Student: The target is dephospho-CoA kinase from Candidatus Saccharibacteria, or possibly one domain of it: MSEKSEVKILAVVGMSGSGKSVVVDFLTKKGVPKVYFGGMIYKEMEHRGIQRTADGSSERQFREMIRETEGKDWVVRQVMGEIDNLIASGQKRIVLDGLYSWTEYKELKSKYPGLLTVVAIVVPKALRHFRVGKREERPFTLKEIQERDYTEVENIEKGGPIAMADYYILNDGSVAEMNEKMAEILTRMEF

The starting design is a 90-residue minibinder: MTEENLPYALDLLQDLIQDALDDPAKKPEFLRFVASHLEPAALAEVAALIDDALEAMRRPGGFDDARRDQVIEAIKAVFRDDVRRQIRRR

Structure prediction before any mutation:
Amino acid sequence: MSEKSEVKILAVVGMSGSGKSVVVDFLTKKGVPKVYFGGMIYKEMEHRGIQRTADGSSERQFREMIRETEGKDWVVRQVMGEIDNLIASGQKRIVLDGLYSWTEYKELKSKYPGLLTVVAIVVPKALRHFRVGKREERPFTLKEIQERDYTEVENIEKGGPIAMADYYILNDGSVAEMNEKMAEILTRMEF
Amino acid sequence: MTEENLPYALDLLQDLIQDALDDPAKKPEFLRFVASHLEPAALAEVAALIDDALEAMRRPGGFDDARRDQVIEAIKAVFRDDVRRQIRRR
């Protein structure tokens, strides 16, 4: 109980190209343990001895089965299990890396009241698109970038965690300026 | 592409790698993005890295979190090095 009350969990969220990975990498290079959301379905398939097919059909069938038998929140429950294991091993600072849905945000906030801080990296849309593109040649078109943004908001539900973040970093300047803003937040949250 | 903006391309790249690893049907989106930035030798290297990872993921015990992290960092390194070479040759 007292060791859990000293724990601080940080999640960094943002649209693709916002720079969220720069912040996560900074923390992991300083030795902060990371809990990664991706790959939970794959790990369970491995655990159950289910082979992934080349076309991805076995994975899609497995996802449907897990949803039916274990519930829609199964992935975030695995993430919580990893967080709990780190806490039990004595870790006081944890960073979350991966895609967040609105459902996952709500469950994590409920499970770890007062321990979870969500920081959103936000960038004006046109600037974010400009930064990630090769302006002279565009096989990855503006239409594709826009469609990906819609998928991140509509299907992955990134909008909720960003709208309900505890802190915001406007990343319209240099990487150094973003890192300075993040360092200030880490100080405020006593991370 | 500028040195200043490279971290943001890498941020999107990381998401595209993770998408392709989680669903092979998303590999074409990943490849289109890298093709828009990389010269042919680097593109071939990146394509080999993602294909090797996807093949390993189809075998029992062929892939885990450590291997996923290694693949992501290897692809990012190839991308970063190639883009930096292009910047410096201008």

Where does it sit?

Tutor: Its first helix lies along the target's glycine-rich stretch from Ser16 to Ser21, and also reaches target Arg131, Val132 and Arg148. The other three helices meet surrounding residues, including target Tyr36, Tyr42, Arg52 and Glu144. All binding effects here are predictions drawn from modelled interfaces, so neither the structures nor the outcomes are measurements. Each candidate is compared with the template, meaning the best design so far.

Student: What happens with p.Asp11Val?

Tutor: Binder Asp11, in the first helix, hydrogen-bonds to the target backbone from Gly17 through Ser21 and to the Ser21 side chain, and forms a salt bridge with target Lys20. Valine is predicted to weaken binding severely. The candidate has no reliable placement, so its contacts cannot be read. A row of backbone NH groups beside a lysine is a natural nest for an anion, and a hydrocarbon side chain presumably leaves those donors unsatisfied.

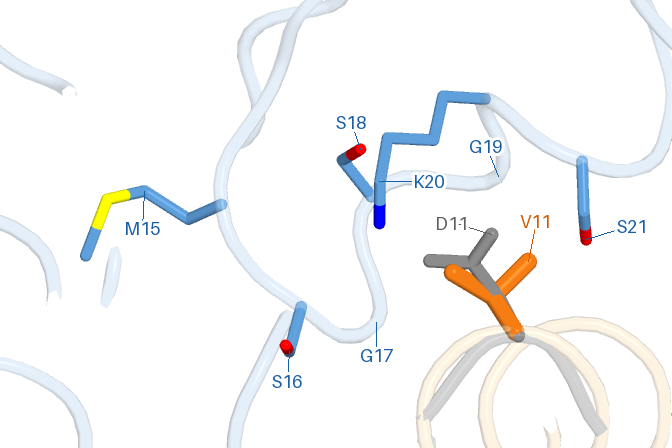
The p.Asp11Val variant is laid onto the template's pose near target Met15 to Ser21, with the old side chain gray, the new one orange and target residues blue. The close-ups each come from a single predicted structure, whose polar contacts are dashed; a bond that most other predictions lack is treated as absent in the text.

Student: And p.Leu21Glu/p.Arg32Phe together?

Tutor: Binder Leu21, in the first helix, uses its backbone to hydrogen-bond to target Arg52. Binder Arg32, in the second, rests against target Glu144 in a salt bridge. The pair ranks far lower, and no dependable pose emerges. Phenylalanine cannot keep that salt bridge, and glutamate puts charge where a leucine may support the fold, but either mutation could be responsible.

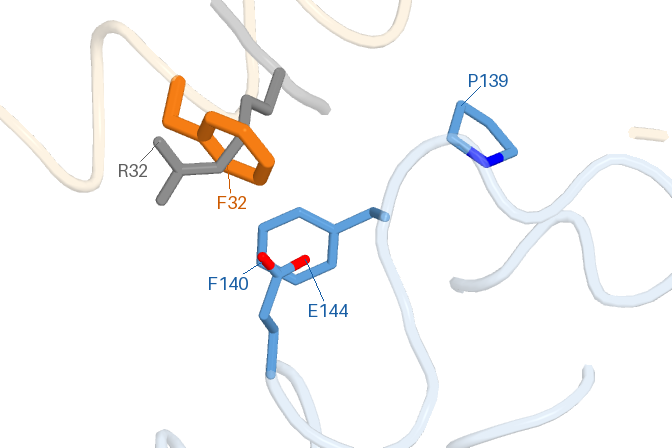
The p.Arg32Phe mutation is shown with target Pro139, Phe140 and Glu144.

Student: How does p.Asp15Ser fare?

Tutor: Binder Asp15, a helical turn beyond Asp11, hydrogen-bonds to target Ser16 and pairs with target Lys20, though it also lies near the like charge of target Glu152. Serine is expected to hurt. It keeps the bond to Ser16, but both its own position and binder Asp11 lose their salt bridges to Lys20. The negative charge seems worth more than relief from the nearby glutamate.

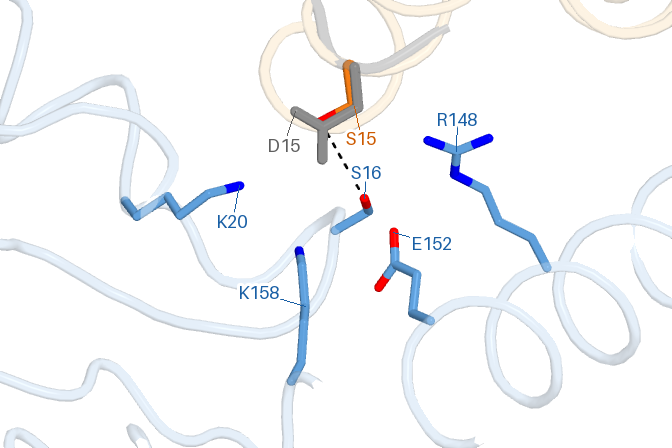
Target Ser16, Lys20, Arg148, Glu152 and Lys158 surround p.Asp15Ser.

Student: What about another aspartate, with p.Asp69Asn?

Tutor: Binder Asp69, in the fourth helix, only grazes target Lys34. The candidate ranks about level with the template. Asparagine makes no lasting contact with the target, and there was probably little to lose.

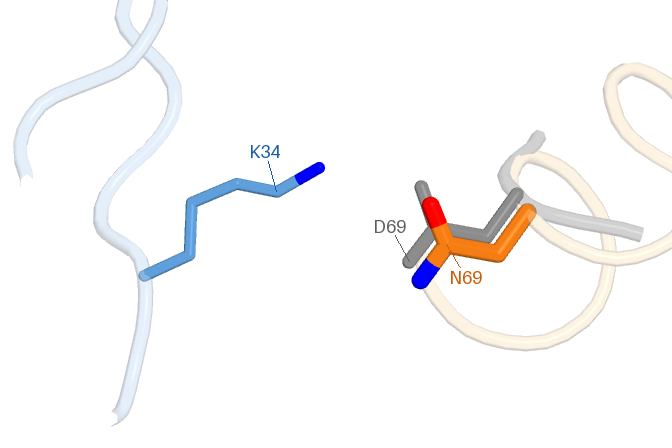
The p.Asp69Asn mutation appears beside target Lys34.

Student: What does p.Met1Gly do?

Tutor: Binder Met1, at the chain's tip, brushes target Arg131, Val132 and Gly133. Glycine is neither favored nor disfavored by the calculation. It makes similarly faint contact with target Lys134 and Arg135, as might be expected of a loose terminus. The starting design remains the template.

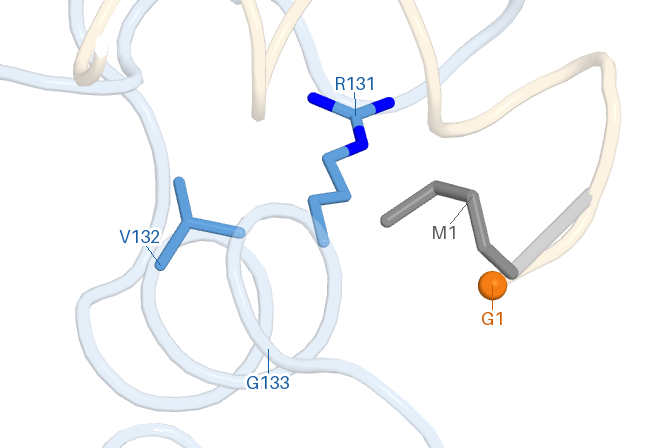
This view shows p.Met1Gly with target Arg131, Val132 and Gly133.

Student: And p.Leu12Tyr?

Tutor: Binder Leu12, in the first helix, nestles against target Ser16, Val132 and Arg148. Tyrosine is predicted to strengthen binding, and this candidate becomes the template. The ring keeps those neighbors and adds target Gly17 and Ile145. Binder Asp15 also settles against target Ser16 and gains a salt bridge with target Lys158. The larger side chain probably fills space that leucine left open, and its hydroxyl may suit these partly polar surroundings.

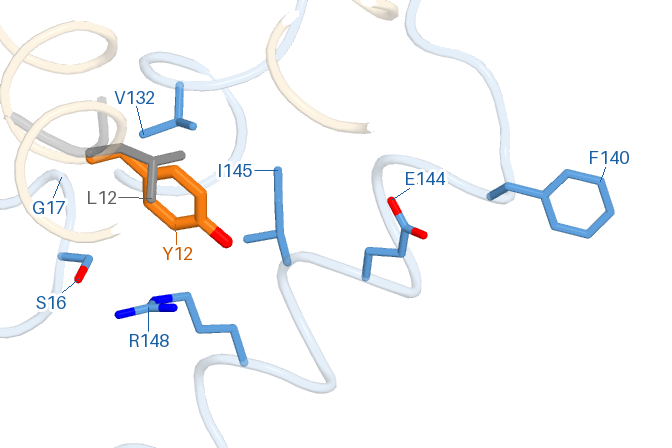
The p.Leu12Tyr mutation is drawn among target Ser16, Gly17, Val132, Ile145 and Arg148.

Student: How about p.Leu21Ser/p.Phe33Arg?

Tutor: Binder Leu21 has its backbone bond to target Arg52, while binder Phe33, in the second helix, leans on target Val132. The calculation strongly disfavors the pair, and the binder finds no convincing position. Arginine is a poor substitute for a ring against valine, and losing two hydrophobic side chains may unsettle the binder itself. Both candidates that replace Leu21 carry a second mutation, so its own role stays uncertain.

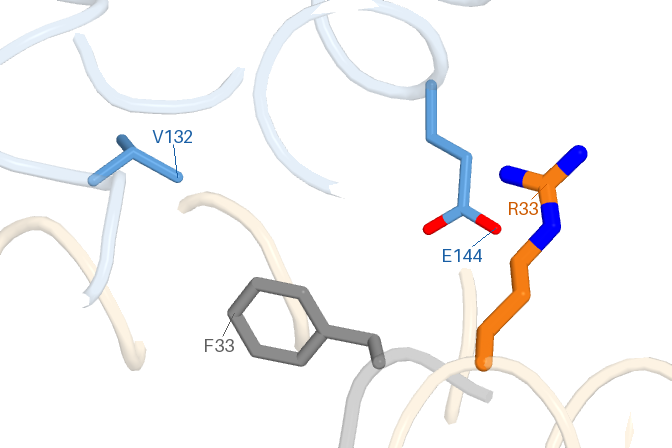
Target Val132 and Glu144 are shown around p.Phe33Arg.

Student: What comes of p.Arg68Tyr?

Tutor: Binder Arg68, in the fourth helix, lies against target Tyr36. Predicted binding is essentially unchanged. The tyrosine rests on target Gly38 instead, and elsewhere binder Asp23 gains a salt bridge with target Arg63. This looks like an even exchange of contacts, and the mutation is not kept.

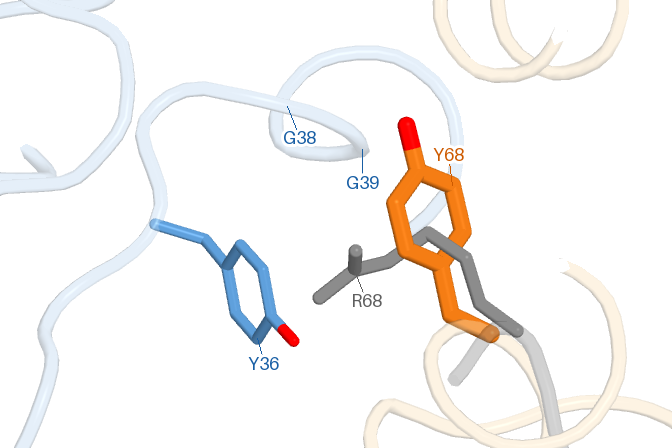
The p.Arg68Tyr mutation is shown near target Tyr36, Gly38 and Gly39.

Student: And tyrosine a turn earlier, p.Asp65Tyr?

Tutor: Binder Asp65 forms a salt bridge with target Lys43. Replacing it is expected neither to help nor to hurt. Tyrosine lies along that lysine and hydrogen-bonds to the backbone of target Gly38, which may make up for the lost charge pair. The template stays as it is.

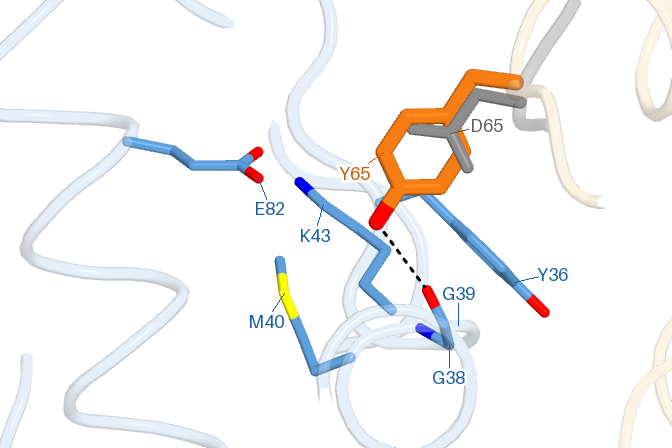
Target Tyr36, Gly38, Lys43 and Glu82 are among the residues around p.Asp65Tyr.

Student: What about p.Asp15Tyr/p.Phe33Val?

Tutor: In this template, binder Asp15 bonds to target Ser16 and pairs with both target Lys20 and Lys158. Binder Phe33 still touches target Val132. Together the mutations are predicted to diminish binding sharply, leaving no trustworthy pose. Losing the charge at position 15 fits the serine result, but shrinking Phe33 could also remove useful packing, and the two effects cannot be separated.

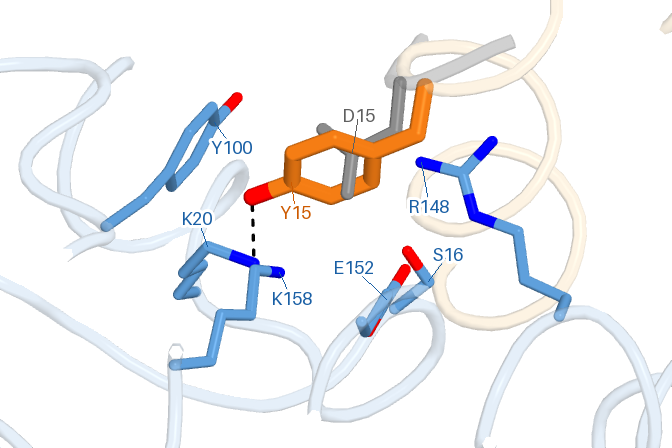
The p.Asp15Tyr mutation is drawn with target Ser16, Lys20, Tyr100, Glu152 and Lys158.

Student: What does p.Asp11Arg give?

Tutor: Binder Asp11 still holds the target backbone from Gly17 to Ser21 and pairs with target Lys20. With arginine, the candidate ranks much lower. It cannot be placed with any certainty. Arginine is long, positive and a hydrogen-bond donor, facing a tight site already full of donors. Taken with valine, this suggests that the site needs a compact, negatively charged acceptor.

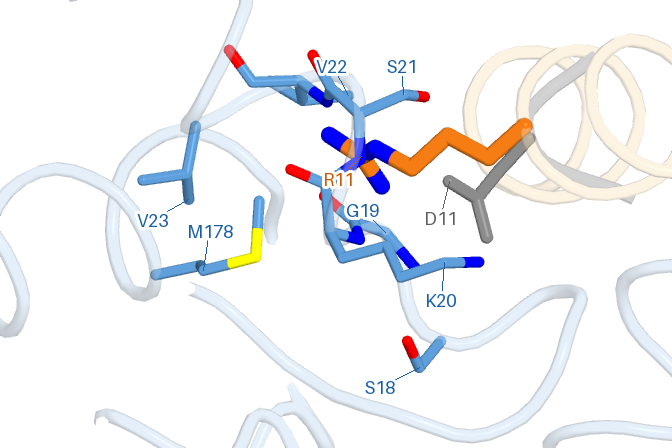
The p.Asp11Arg variant is laid onto the template's pose beside target Ser18 to Val23 and Met178.

Student: And p.Arg68Phe?

Tutor: The template still has binder Arg68 against target Tyr36. Phenylalanine leaves the ranking about where it was. Its ring only skims target Tyr36 and Tyr42. Since arginine, tyrosine and phenylalanine all fare alike, this position probably contributes little.

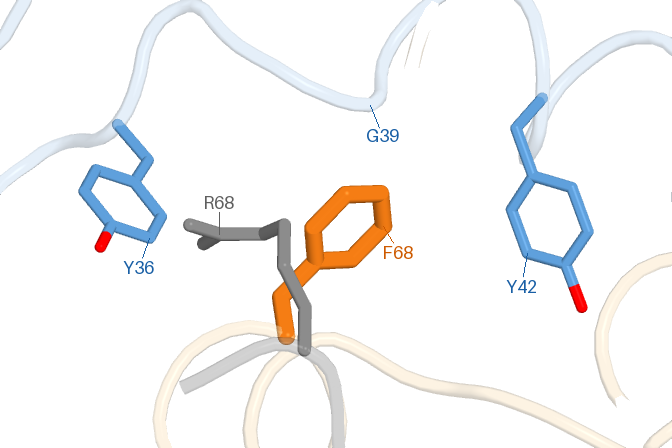
This view shows p.Arg68Phe with target Tyr36, Gly39 and Tyr42.

Student: How does p.Lys76Asn do?

Tutor: Binder Lys76, in the fourth helix, makes a salt bridge with target Asp25. The mutation has no appreciable predicted effect on binding and is not kept. Asparagine has no persistent target contact, and binder His37 loses its touch on target Gly133. However, binder Glu73 no longer sits close to Asp25, so reduced repulsion may offset the losses.

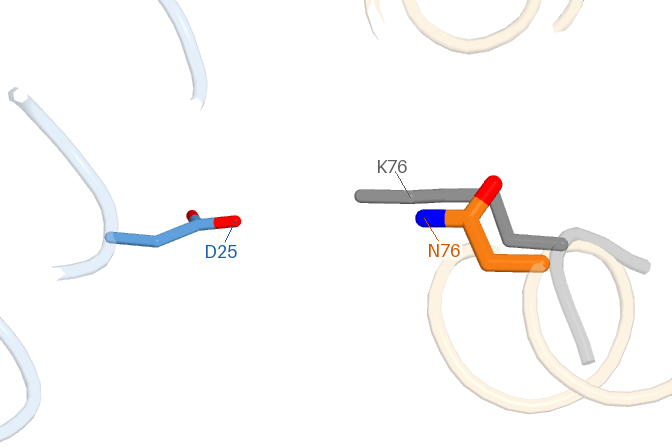
The p.Lys76Asn mutation appears next to target Asp25.

Student: What happens with p.Ala25Ser/p.Val34Ala?

Tutor: Both lie in the binder's second helix. Ala25 just reaches target Arg60, and Val34 has no regular contact with the target. The pair is predicted to boost binding and is carried into the template. Ser25 hydrogen-bonds to Arg60, Ala34 stays clear of the target, and binder Gln86 gains a hydrogen bond to target Lys134. The serine hydroxyl is a plausible contributor, but the smaller residue at 34 might let the helices settle differently, so neither can be credited alone.

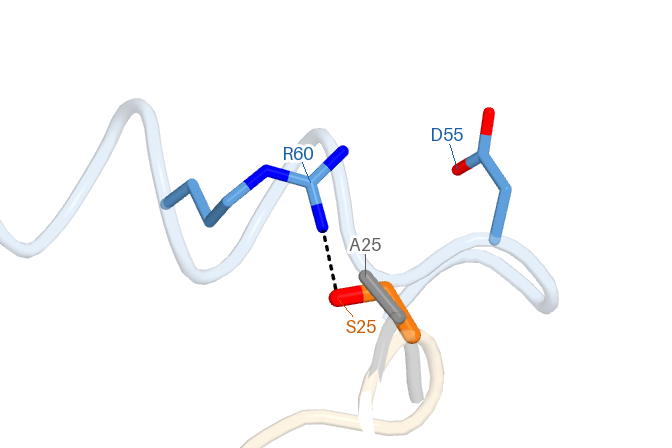
Target Asp55 and Arg60 are shown with p.Ala25Ser.

Student: And p.Leu16Tyr?

Tutor: Binder Leu16, in the first helix, sits against target Arg148. Tyrosine here is disfavored by the calculation. It keeps that contact and reaches target Phe140, as does binder Arg32, while binder Ser36 and His37 gain hydrogen bonds to the target backbone. But binder Glu29 loses its salt bridge with Arg148, and binder Gln86 its bond to target Lys134. The ring may disturb the arrangement around Arg148 at a cost that the added contacts do not repay.

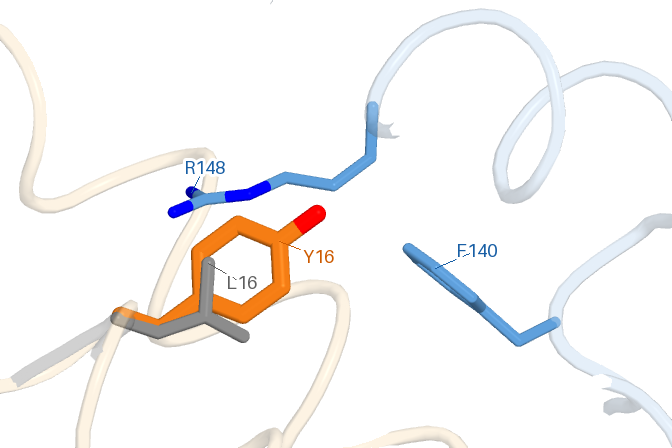
The p.Leu16Tyr mutation is drawn with target Phe140 and Arg148.

Student: What about p.Tyr8Leu?

Tutor: Binder Tyr8, in the first helix, touches target Ser18, Gly19, Arg131, Asn171 and Val175, and hydrogen-bonds to Asn171. Leucine is predicted to weaken binding. It retains only Ser18 and Arg131, and farther along, binder Asp22 loses its contacts with target Tyr36 and Gly38. Leucine apparently lacks the reach to span this patch, and it has no hydroxyl to offer Asn171.

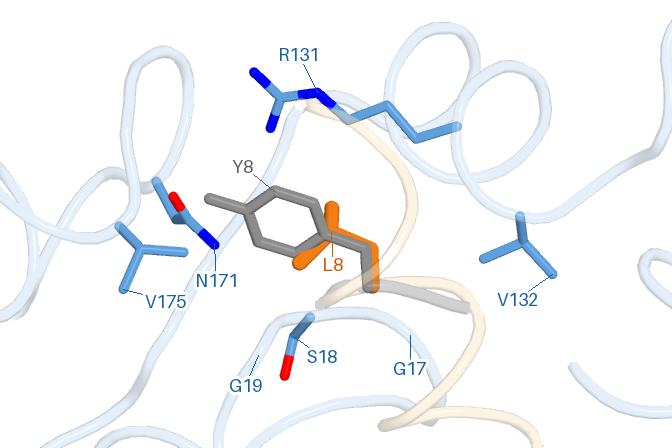
Target Gly17 to Gly19, Arg131, Val132, Asn171 and Val175 surround p.Tyr8Leu.

Student: Which design comes out best overall?

Tutor: The one carrying p.Leu12Tyr/p.Ala25Ser/p.Val34Ala, which ranks far higher than the start and has a confidently modelled interface. Its sequence is: MTEENLPYALDYLQDLIQDALDDPSKKPEFLRFAASHLEPAALAEVAALIDDALEAMRRPGGFDDARRDQVIEAIKAVFRDDVRRQIRRR

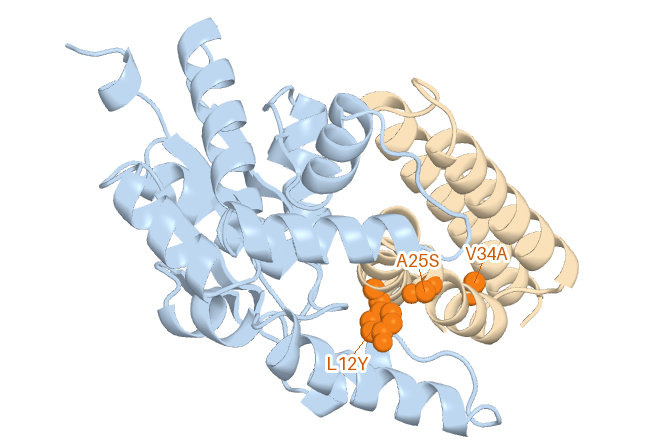
The whole final complex is shown with the target pale blue, the binder pale orange and the side chains that differ from the start as orange spheres.

Student: So what does this target want from a binder?

Tutor: The predictions favor an interface built on the first helix. They call for aspartate at binder position 11, in the target's Gly17 to Ser21 nest, and another at 15, near target Lys20 and Lys158. Tyrosine is preferred to leucine at 8, where it reaches target Asn171, and at 12, between target Gly17, Val132 and Ile145. In the second helix, Ser25 facing target Arg60 is favored in combination with Ala34.

The predictions argue against a hydrophobic or positive residue at binder position 11, removing the charge at 15, and enlarging Leu16 to tyrosine beside target Arg148. Binder Leu21, Arg32 and Phe33 are safest left alone, though that evidence comes only from paired mutations. Binder positions 1, 65, 68, 69 and 76 tolerate the substitutions tried, with no clear predicted gain.